# Reviewing a minibinder against a Halomonadaceae DUF1844 protein

A methionine sat at the heart of the binding site on the DUF1844 domain-containing protein from Halomonadaceae, in a hydrophobic patch bordered by charged side chains. All structures and binding effects described here were computed, and none was measured.

Target sequence: MAGLLNQGMAPQQPQGERQPQGAPQPPPREPQQGQDASVNYEPDQGQQMYQVLTEAMLESLYAGEGAEQVLASHEDVVEAMGQVIATTMLTAHQALTDDGSTVPPGIMFQAAMEVAKAVGEMAVHMQRLPAEGNGEEIEAAFMMALARFGQMADDLSPAQKQRYAELIGALRDAKQESQGQAPADEPMTQGGM

Starting binder sequence: NELIDFIFNFIYNSQTDDDWIVRFFMRIMYYFLRRYLKREPPEEYGSERGRKVAVLYYIIRRYLEENGLDVDDLDADDFRKIRAYFLDYLDRQ

A model of the two together, with the target as the first chain:
């Protein structure tokens, strides 16, 4: 399969990076932390990377019947969905790495949310999830997938590992605050009680 | 905190129309921005970044108040409106 990943919008640029003198330049950007392209990106490039990555991951998800077989055979549907999401993420990550590319963690996080929704829809079609009120199960599967992806993707840079850890932490904190609990790393209640 | 770049890029670049994705992201964003502003006292939001954080949080909070919504009840139409308000602010800078 000649995947969309081989036509990725953000291939590595070993050479041919052009900064033509005299060409109009965009206004100076002041990215707050934007010198590391492995974790930061310009908005228009981010949109393109996200679209291409999502399409490739969904194509991978639906290739063959492997994802459906995992969803059908697992006793715990949340764990099955988490496994499928993580495998889809790892497959895309490895295809990018094999092509000498990477994507910032925020882009992978966005694309993986689309995949998590698609996997949830597969589980609904297979009658392993209800059609309505399944958001908690999809969320739990997505959180499992992020943790598993972080364990299996052993070639992430330190900056990328840190960004994934921050995204996962924010996800846990938001869940706890939505449920009326203080985040685990906070003292009792904002210290100011 | 590098999550602010993720949040701004998601707002800027997202074209999702899926309600689950919107609710999931908006919950992360709203509570993170709220916590960030409490921990990093805004000295006039002396950076452009701090000012954008405050404006985004204010837009979300006002939207929730004016429409009688909880952040967990937002849908894709709500997100598109909130996004449009924030992008309009950015264009006027």
């Amino acid at each position: 399969m000649a995947g969309l990943l081989n036509q990725g919008m953000a291939p590595q640029q070993p050479q041919g990076e052009r900064q033509p003198q005299g060409a109009p330049q965009p206004p100076p950007r002041e990215p707050q932390q934007g010198q590391d392209a492995s974790v930061n990106y310009e908005p228009d490039q981010g949109q393109q990377m996200y679209q291409v990555l999502t399409e490739a991951m969904l194509e991978s998800l639906y290739a063959g019947e492997g994802a459906e077989q995992v969803l059908a055979s697992h006793e715990d549907v949340v764990e099955a969905m988490g496994q499928v999401i993580a495998t889809t993420m790892l497959t895309a990550h490895q295809a990018l790495t094999d092509d000498g590319s990477t994507v910032p963690p925020g882009i992978m996080f966005q694309a993986a949310m689309e995949v998590a929704k698609a996997v949830g829809e597969m589980a609904v079609h297979m009658q392993r999830l209800p059609a309505e009120g399944n958001g908690e199960e999809i969320e739990a599967a997505f959180m499992m997938a992020l943790a598993r992806f972080g364990q299996m993707a052993d070639d992430l840079s330190p900056a990328q590992k840190q960004r994934y850890a921050e995204l996962i932490g924010a996800l846990r904190d938001a869940k706890q605050e939505s449920q009326g609990q203080a985040p685990a790393d906070e003292p009792m209640t904002q210290g100011g009680m | 905190n590098e999550l602010i770049d993720f949040i701004f890029n998601f707002i800027y670049n997202s074209q999702t129309d899926d309600d689950w994705i919107v609710r999931f992201f908006m919950r992360i964003m709203y509570y993170f921005l709220r916590r960030y502003l409490k921990r990093e006292p805004p000295e006039e939001y002396g950076s452009e970044r701090g000012r954008k954080v405050a404006v985004l949080y204010y837009i979300i909070r006002r939207y929730l108040e004016e429409n009688g919504l909880d952040v967990d009840d937002l849908d894709a139409d709500d997100f598109r409106k909130i996004r449009a308000y924030f992008l309009d602010y950015l264009d006027r800078q």

That methionine, target Met113, lay against Trp20, Ile21 and Phe24 on helix 2 of the 93-residue binder. The binder's helix 1 ran from target Arg163 and Leu167 across to Pro43 and Gln47. Each mutant was made from, and compared with, the incumbent, meaning the best design up to that point.

## F24Y and R49M

Binder Phe24 rested among target Met113, Glu139, Phe142 and Leu171, while Arg49, on helix 3, had no lasting contact with the target. Together, F24Y and R49M were predicted to diminish binding.

Tyr24 kept the same neighbours, but the binder shifted and its Trp20 lost target Ala116. A hydroxyl may have been costly to bury in so hydrophobic a pocket, although R49M could have contributed.

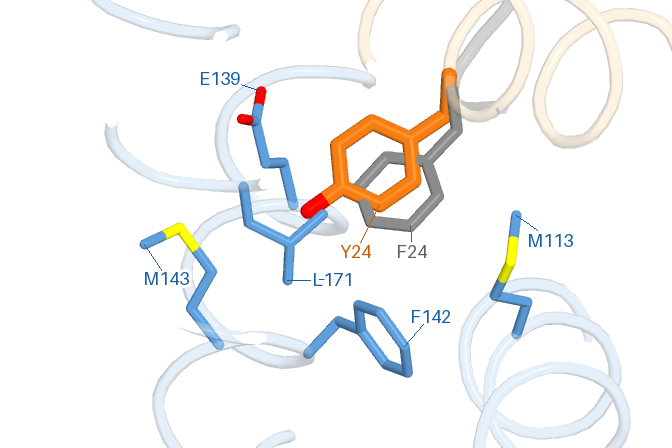
F24Y beside target Met113, Phe142 and Leu171, with the old binder overlaid on the new pose, the old side chain gray, the new one orange and target residues blue. Throughout, dashed lines are the polar contacts of just the one model drawn; the discussion ignores those that don't recur across predictions.

## I21V and R49M

This mutant paired R49M with I21V, shortening a binder side chain that touched target Met113 and Glu114. The predicted effect was negative, and the starting design remained the incumbent.

The mutant could not be placed reliably on the target, so it offered no contacts to interpret. Poorer packing over Met113 was plausible, but so was a cost from R49M.

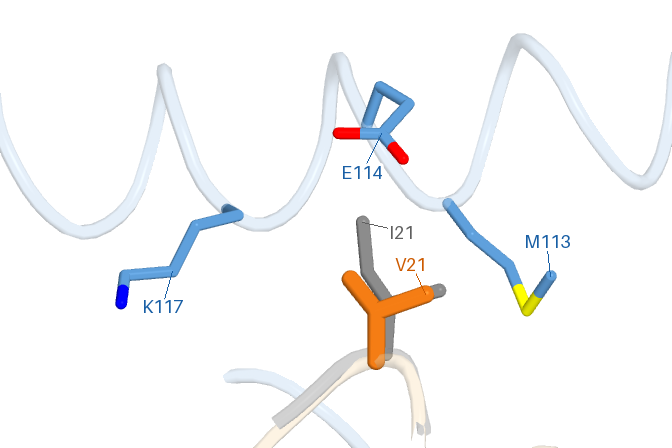
I21V with target Met113, Glu114 and Lys117.

## F32I

Binder Phe32, on helix 2, had no persistent partner on the target. The single mutation F32I was predicted to be advantageous, and this mutant became the incumbent.

Ile32 settled against target Ala170, as did binder Tyr31, while binder Arg27 reached Lys175 and Ile28 reached Phe109. The smaller, branched side chain probably let helix 2 seat better, outweighing the loss of hydrogen bonds from binder Asn13 to target Pro43 and Gln47.

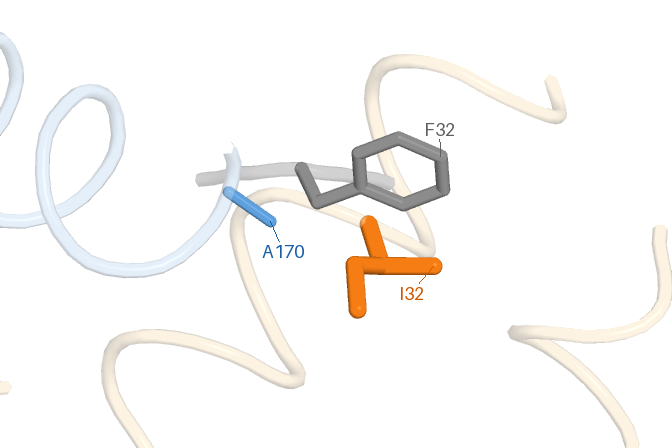
F32I with target Ala170.

## L3P and F6Y

On binder helix 1, Leu3 touched target Leu167, and Phe6 lay against Gly106, Phe109 and Leu167. With L3P and F6Y, the modelled interaction got weaker, and neither mutation was kept.

Tyr6 retained the phenylalanine's partners, but Pro3 only grazed target Glu166, and the binder moved. Proline may have given up useful packing or disturbed the start of the helix, and the tyrosine hydroxyl may have suited its nonpolar surroundings poorly.

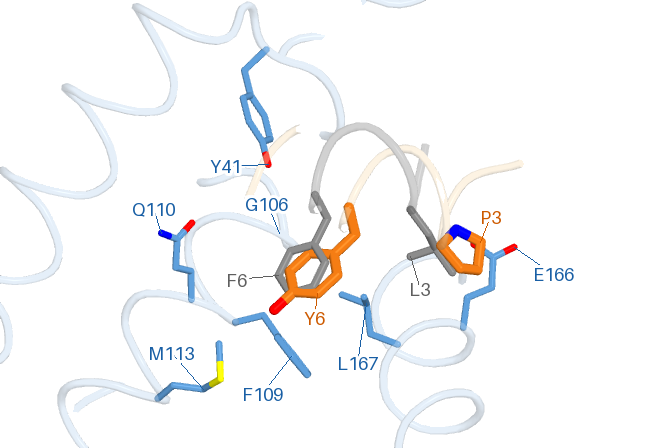
L3P and F6Y with target residues including Gly106, Phe109, Glu166 and Leu167.

## I28S and E48P

I28S replaced a binder isoleucine that contacted target Phe109, Ala170 and Leu171, and E48P changed a helix 3 residue outside the interface. The pair was predicted to boost binding, and both were carried forward.

Ser28 merely brushed target Leu171 and Ala174. As the binder shifted, however, its Trp20 gained target Phe142, Phe24 gained Met143 and Leu3 gained Ala170, while its Asp18 lost a salt bridge to Lys117. Less bulk at position 28 may have let the aromatic residues settle deeper, though an effect of Pro48 could not be excluded.

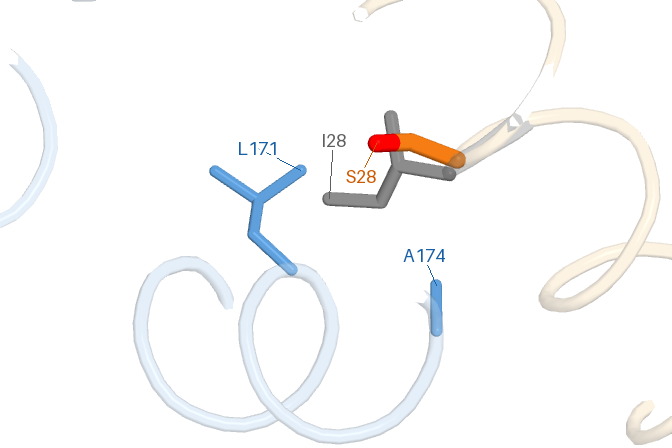
I28S with target Leu171 and Ala174, the old binder overlaid on the new pose.

## F6A and L87D

Binder Phe6 now touched target Gly106, Met113 and Leu167, whereas Leu87, on helix 4, had no regular target contact. Combining F6A with L87D was predicted to be severely damaging.

Ala6 made only glancing contact with target Gly106 and Gln110, and the pose changed. Removing the ring probably left a hydrophobic gap, and a charge in place of Leu87 might also have unsettled the binder's own fold.

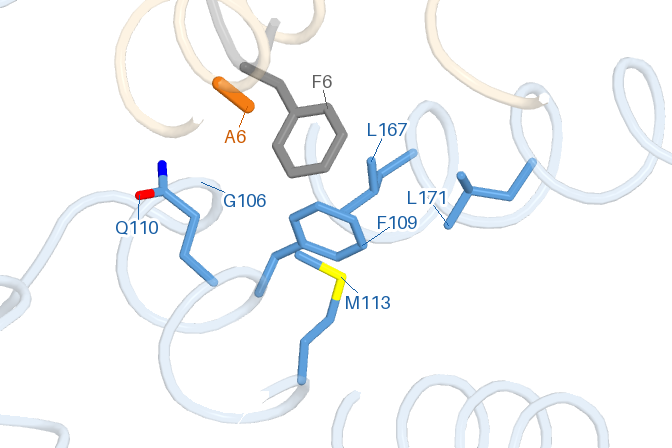
F6A with target Gly106, Phe109, Gln110, Met113, Leu167 and Leu171.

## S28V and V55A

S28V enlarged the binder serine that skimmed target Leu171 and Ala174, and V55A trimmed a helix 3 residue off the interface. These mutations were predicted to be harmful, so the incumbent stood.

Val28 pressed against target Leu171, and several changes seen with I28S reversed: binder Asp18 regained its salt bridge, while Trp20 lost target Phe142 and Leu3 lost Ala170. This supported the idea that a branched hydrophobic residue at position 28 hindered the better seating, with V55A as a possible second cause.

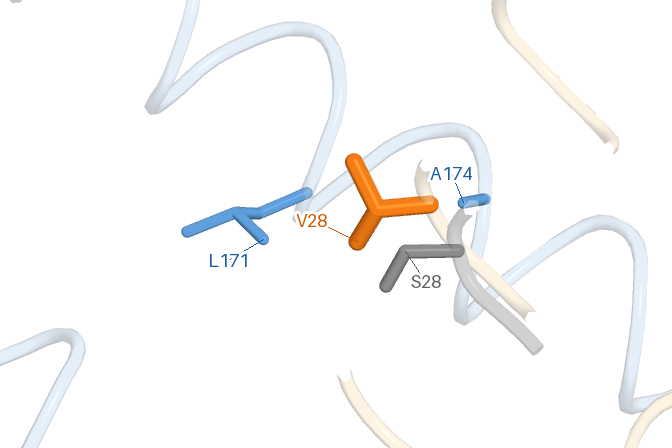
S28V with target Leu171 and Ala174.

## Y31N and I32L

On binder helix 2, Tyr31 covered target Ala174, Glu177 and Ser178, and Ile32 met Ala170. The modelled interaction became much weaker with Y31N and I32L.

Asn31 touched target Ala174 and hydrogen-bonded to its backbone, but no longer reached Glu177 or Ser178. Leu32 contacted both Ala170 and Ala174 in the shifted pose. The loss of the tyrosine's broad face seemed the likelier cause, though neither mutation was tested alone.

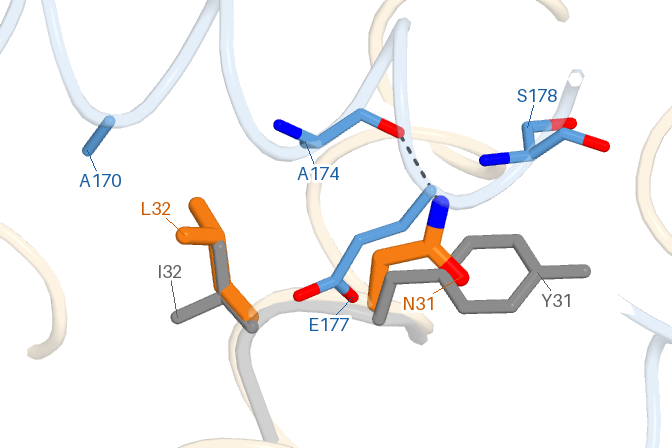
Y31N and I32L with target Ala170, Ala174, Glu177 and Ser178.

## D18S and F25M

Asp18, in a binder loop, lay against target Lys117 and near the like-charged Glu121, while Phe25 on helix 2 had no consistent target contact. The predicted effect of D18S with F25M was positive, and both entered the incumbent.

Ser18 stayed against Lys117, Met25 reached target Met113, and binder Phe6 recovered Phe109 as the pose adjusted. Relief of charge repulsion, a flexible side chain added to the central patch, or both could have explained the gain.

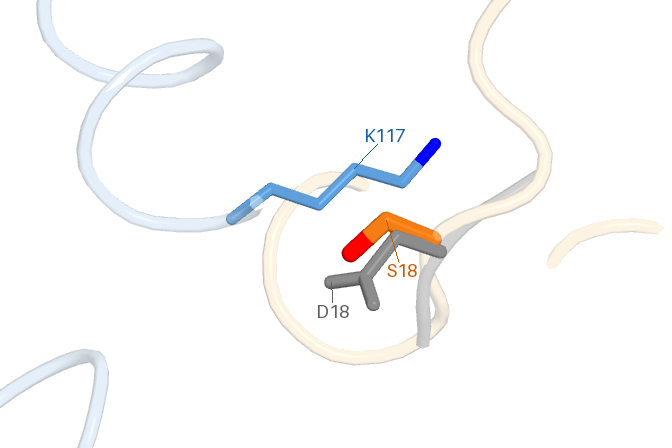
D18S with target Lys117, the old binder overlaid on the new pose.

## L3V and N13W

At opposite ends of binder helix 1, Leu3 touched target Leu167 and Ala170, and Asn13 touched Gln47 and hydrogen-bonded to Gln110. L3V and N13W were together predicted to be helpful, and the mutant took over as incumbent.

Trp13 spread across target Gly46, Gln47, Tyr50, Ile107 and Gln110. Val3 kept the leucine's partners and added Glu166, and binder Phe6 met Met113 in the altered pose. The surface buried by the indole probably outweighed the lost hydrogen bond, although Val3 may have shared the credit.

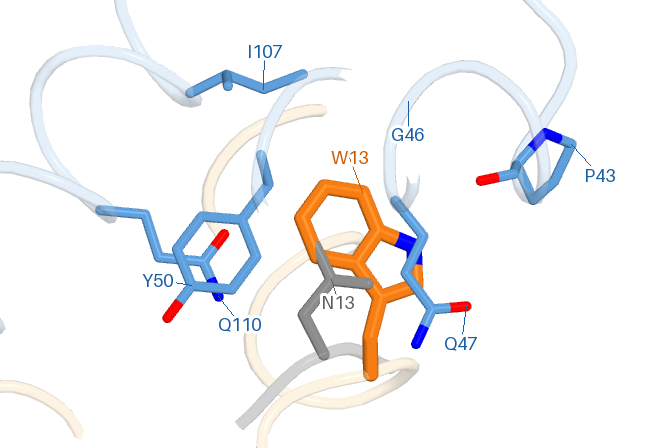
N13W with target Pro43, Gly46, Gln47, Tyr50, Ile107 and Gln110.

## E2Y and R35M

Binder Glu2 formed a salt bridge with target Arg163 and touched Pro105, while binder Arg35 paired with Asp173 and touched Pro183. E2Y and R35M were predicted to be tolerated, but brought no clear gain and were not adopted.

Tyr2 hydrogen-bonded to the backbone of target Val39 and Gly106 and leaned on Arg163 and Leu167. Met35 lay along Asp173, Ala174 and Glu177, and binder Lys38 replaced Arg34 as the charged partner of Glu177. The new contacts apparently balanced the lost salt bridges.

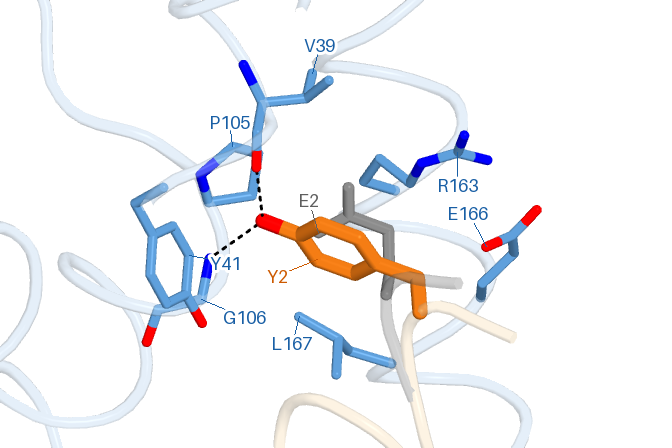
E2Y with target residues including Val39, Gly106, Arg163 and Leu167.

## I7L and I11V

Neither Ile7 nor Ile11, both on binder helix 1, engaged the target consistently. I7L and I11V left the modelled interaction about the same, and the incumbent was retained.

The replacements also stayed off the target, though binder Phe10 lost Met113 and Trp13 lost Ile107. Such conservative swaps presumably preserved the helix.

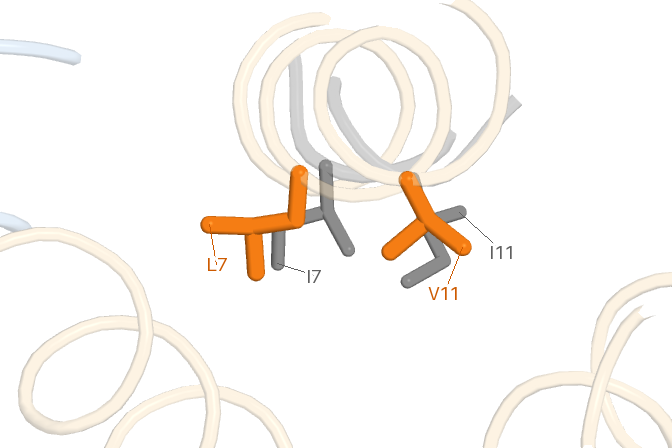
I7L and I11V, with no target residue near enough to be drawn.

## R34K and D70S

Binder Arg34, on helix 2, formed a salt bridge with target Glu177, and the loop residue Asp70 had no stable target partner. R34K with D70S was predicted to be harmless, without displacing the incumbent.

Neither new residue held a target contact. The salt bridge seemed to be worth little, unless D70S had offset its loss.

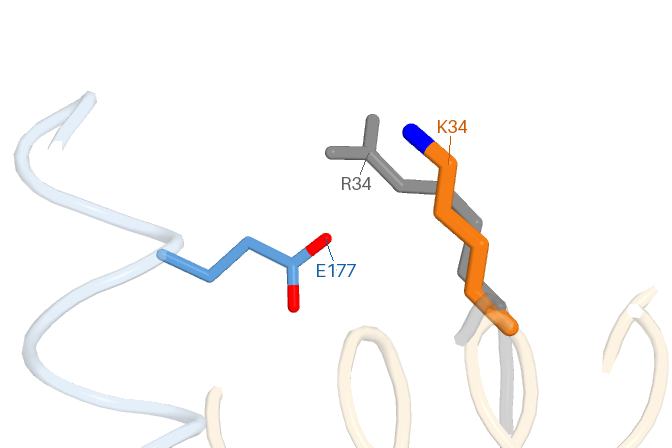
R34K with target Glu177.

## R34K

Here the binder arginine paired with target Glu177 was changed to lysine with no accompanying mutation. The predicted effect was neutral, and Arg34 was kept.

Lys34 again made no lasting contact, so no compensation from D70S was needed to explain the previous result. Ion pairs at an interface's edge often contribute little because water competes for both charges.

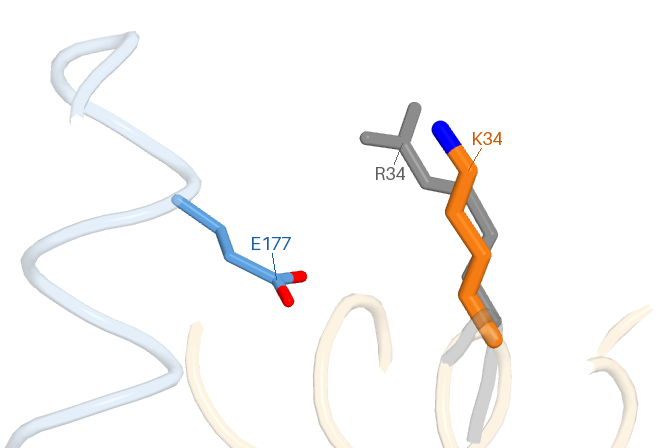
R34K beside target Glu177.

## K38A

K38A removed a charge from binder helix 2, where Lys38 had no sustained target contact in the incumbent. The mutation was predicted to be tolerated, with no clear benefit, and was left out.

Ala38 likewise stayed clear of the target, suggesting that this position mattered little to the interface.

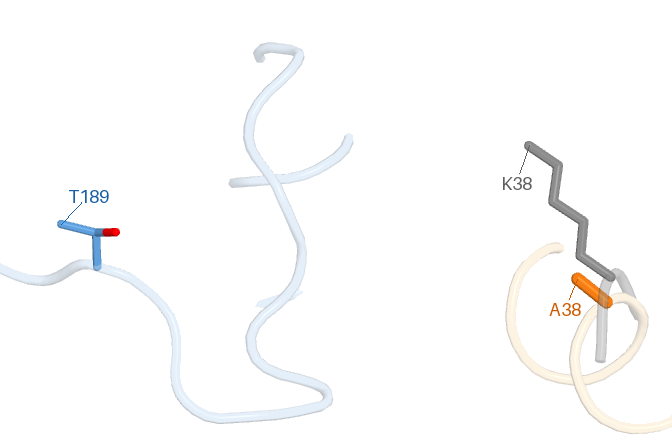
K38A with target Thr189.

## S14R and F24Y

Binder Ser14, in a loop, only grazed target Gln110, while Phe24 sat among Met113, Glu139, Phe142, Met143 and Leu171. S14R with F24Y was predicted to diminish binding.

Arg14 hydrogen-bonded to target Tyr50 and Gln110 and formed a salt bridge with Glu114. However, Tyr24 lacked the Met143 contact, binder Val3 lost Glu166 and Leu167, and Glu2 lost Pro105. Both mutants containing F24Y had fared worse, which pointed to the hydroxyl without isolating it. Arg14 might also have drawn helix 1 out of position.

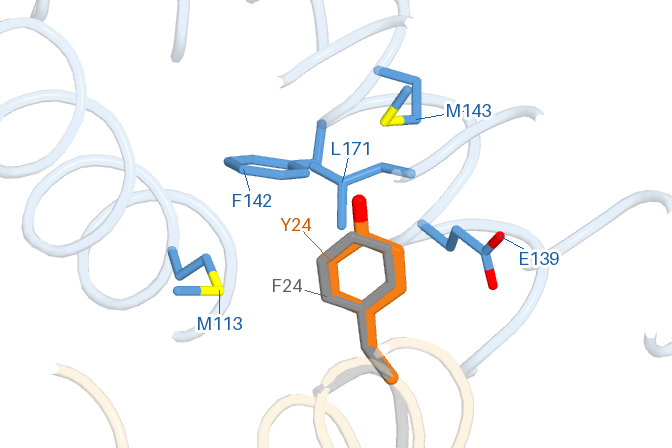
F24Y with target Met113, Glu139, Phe142, Met143 and Leu171.

## The resulting design: L3V, N13W, D18S, F25M, I28S, F32I and E48P

The best design overall was the incumbent established by L3V and N13W. Its modelled interaction was far stronger than that of the starting binder, and its interface was predicted with confidence.

Final binder sequence: NEVIDFIFNFIYWSQTDSDWIVRFMMRSMYYILRRYLKREPPEEYGSPRGRKVAVLYYIIRRYLEENGLDVDDLDADDFRKIRAYFLDYLDRQ

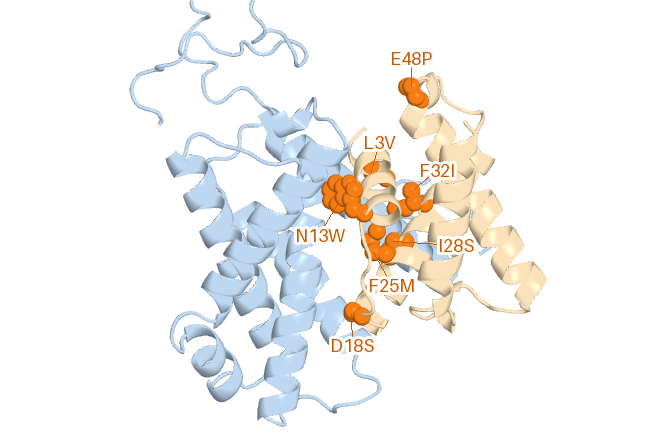
The whole final complex, with the target pale blue, the binder pale orange and side chains that differ from the start as orange spheres.

The predictions favored a hydrophobic cluster around target Met113, supplied by binder Phe6, Phe10, Trp20, Ile21, Phe24 and Met25. Broad aromatic side chains flanked it, with Trp13 beside target Tyr50 and Tyr31 across Ala174, Glu177 and Ser178. Against the target helix bearing Leu167, Ala170 and Leu171, the favored binders used modest side chains: valine at 3, serine at 28 and isoleucine at 32. They also had a neutral residue at 18, near target Glu121. Of the adopted mutations, only F32I was tested alone.

At the rim, binder Glu2, Arg27, Arg34 and Arg35 paired with target Arg163, Glu139, Glu177 and Asp173, respectively. The salt bridge from position 34 appeared dispensable and those from 2 and 35 exchangeable for other contacts, while Arg27 went untested. On the evidence of paired mutations, the predictions argued against shrinking the rings at binder positions 6 and 31, adding a hydroxyl at 24, placing proline at 3, or restoring branched bulk at 28.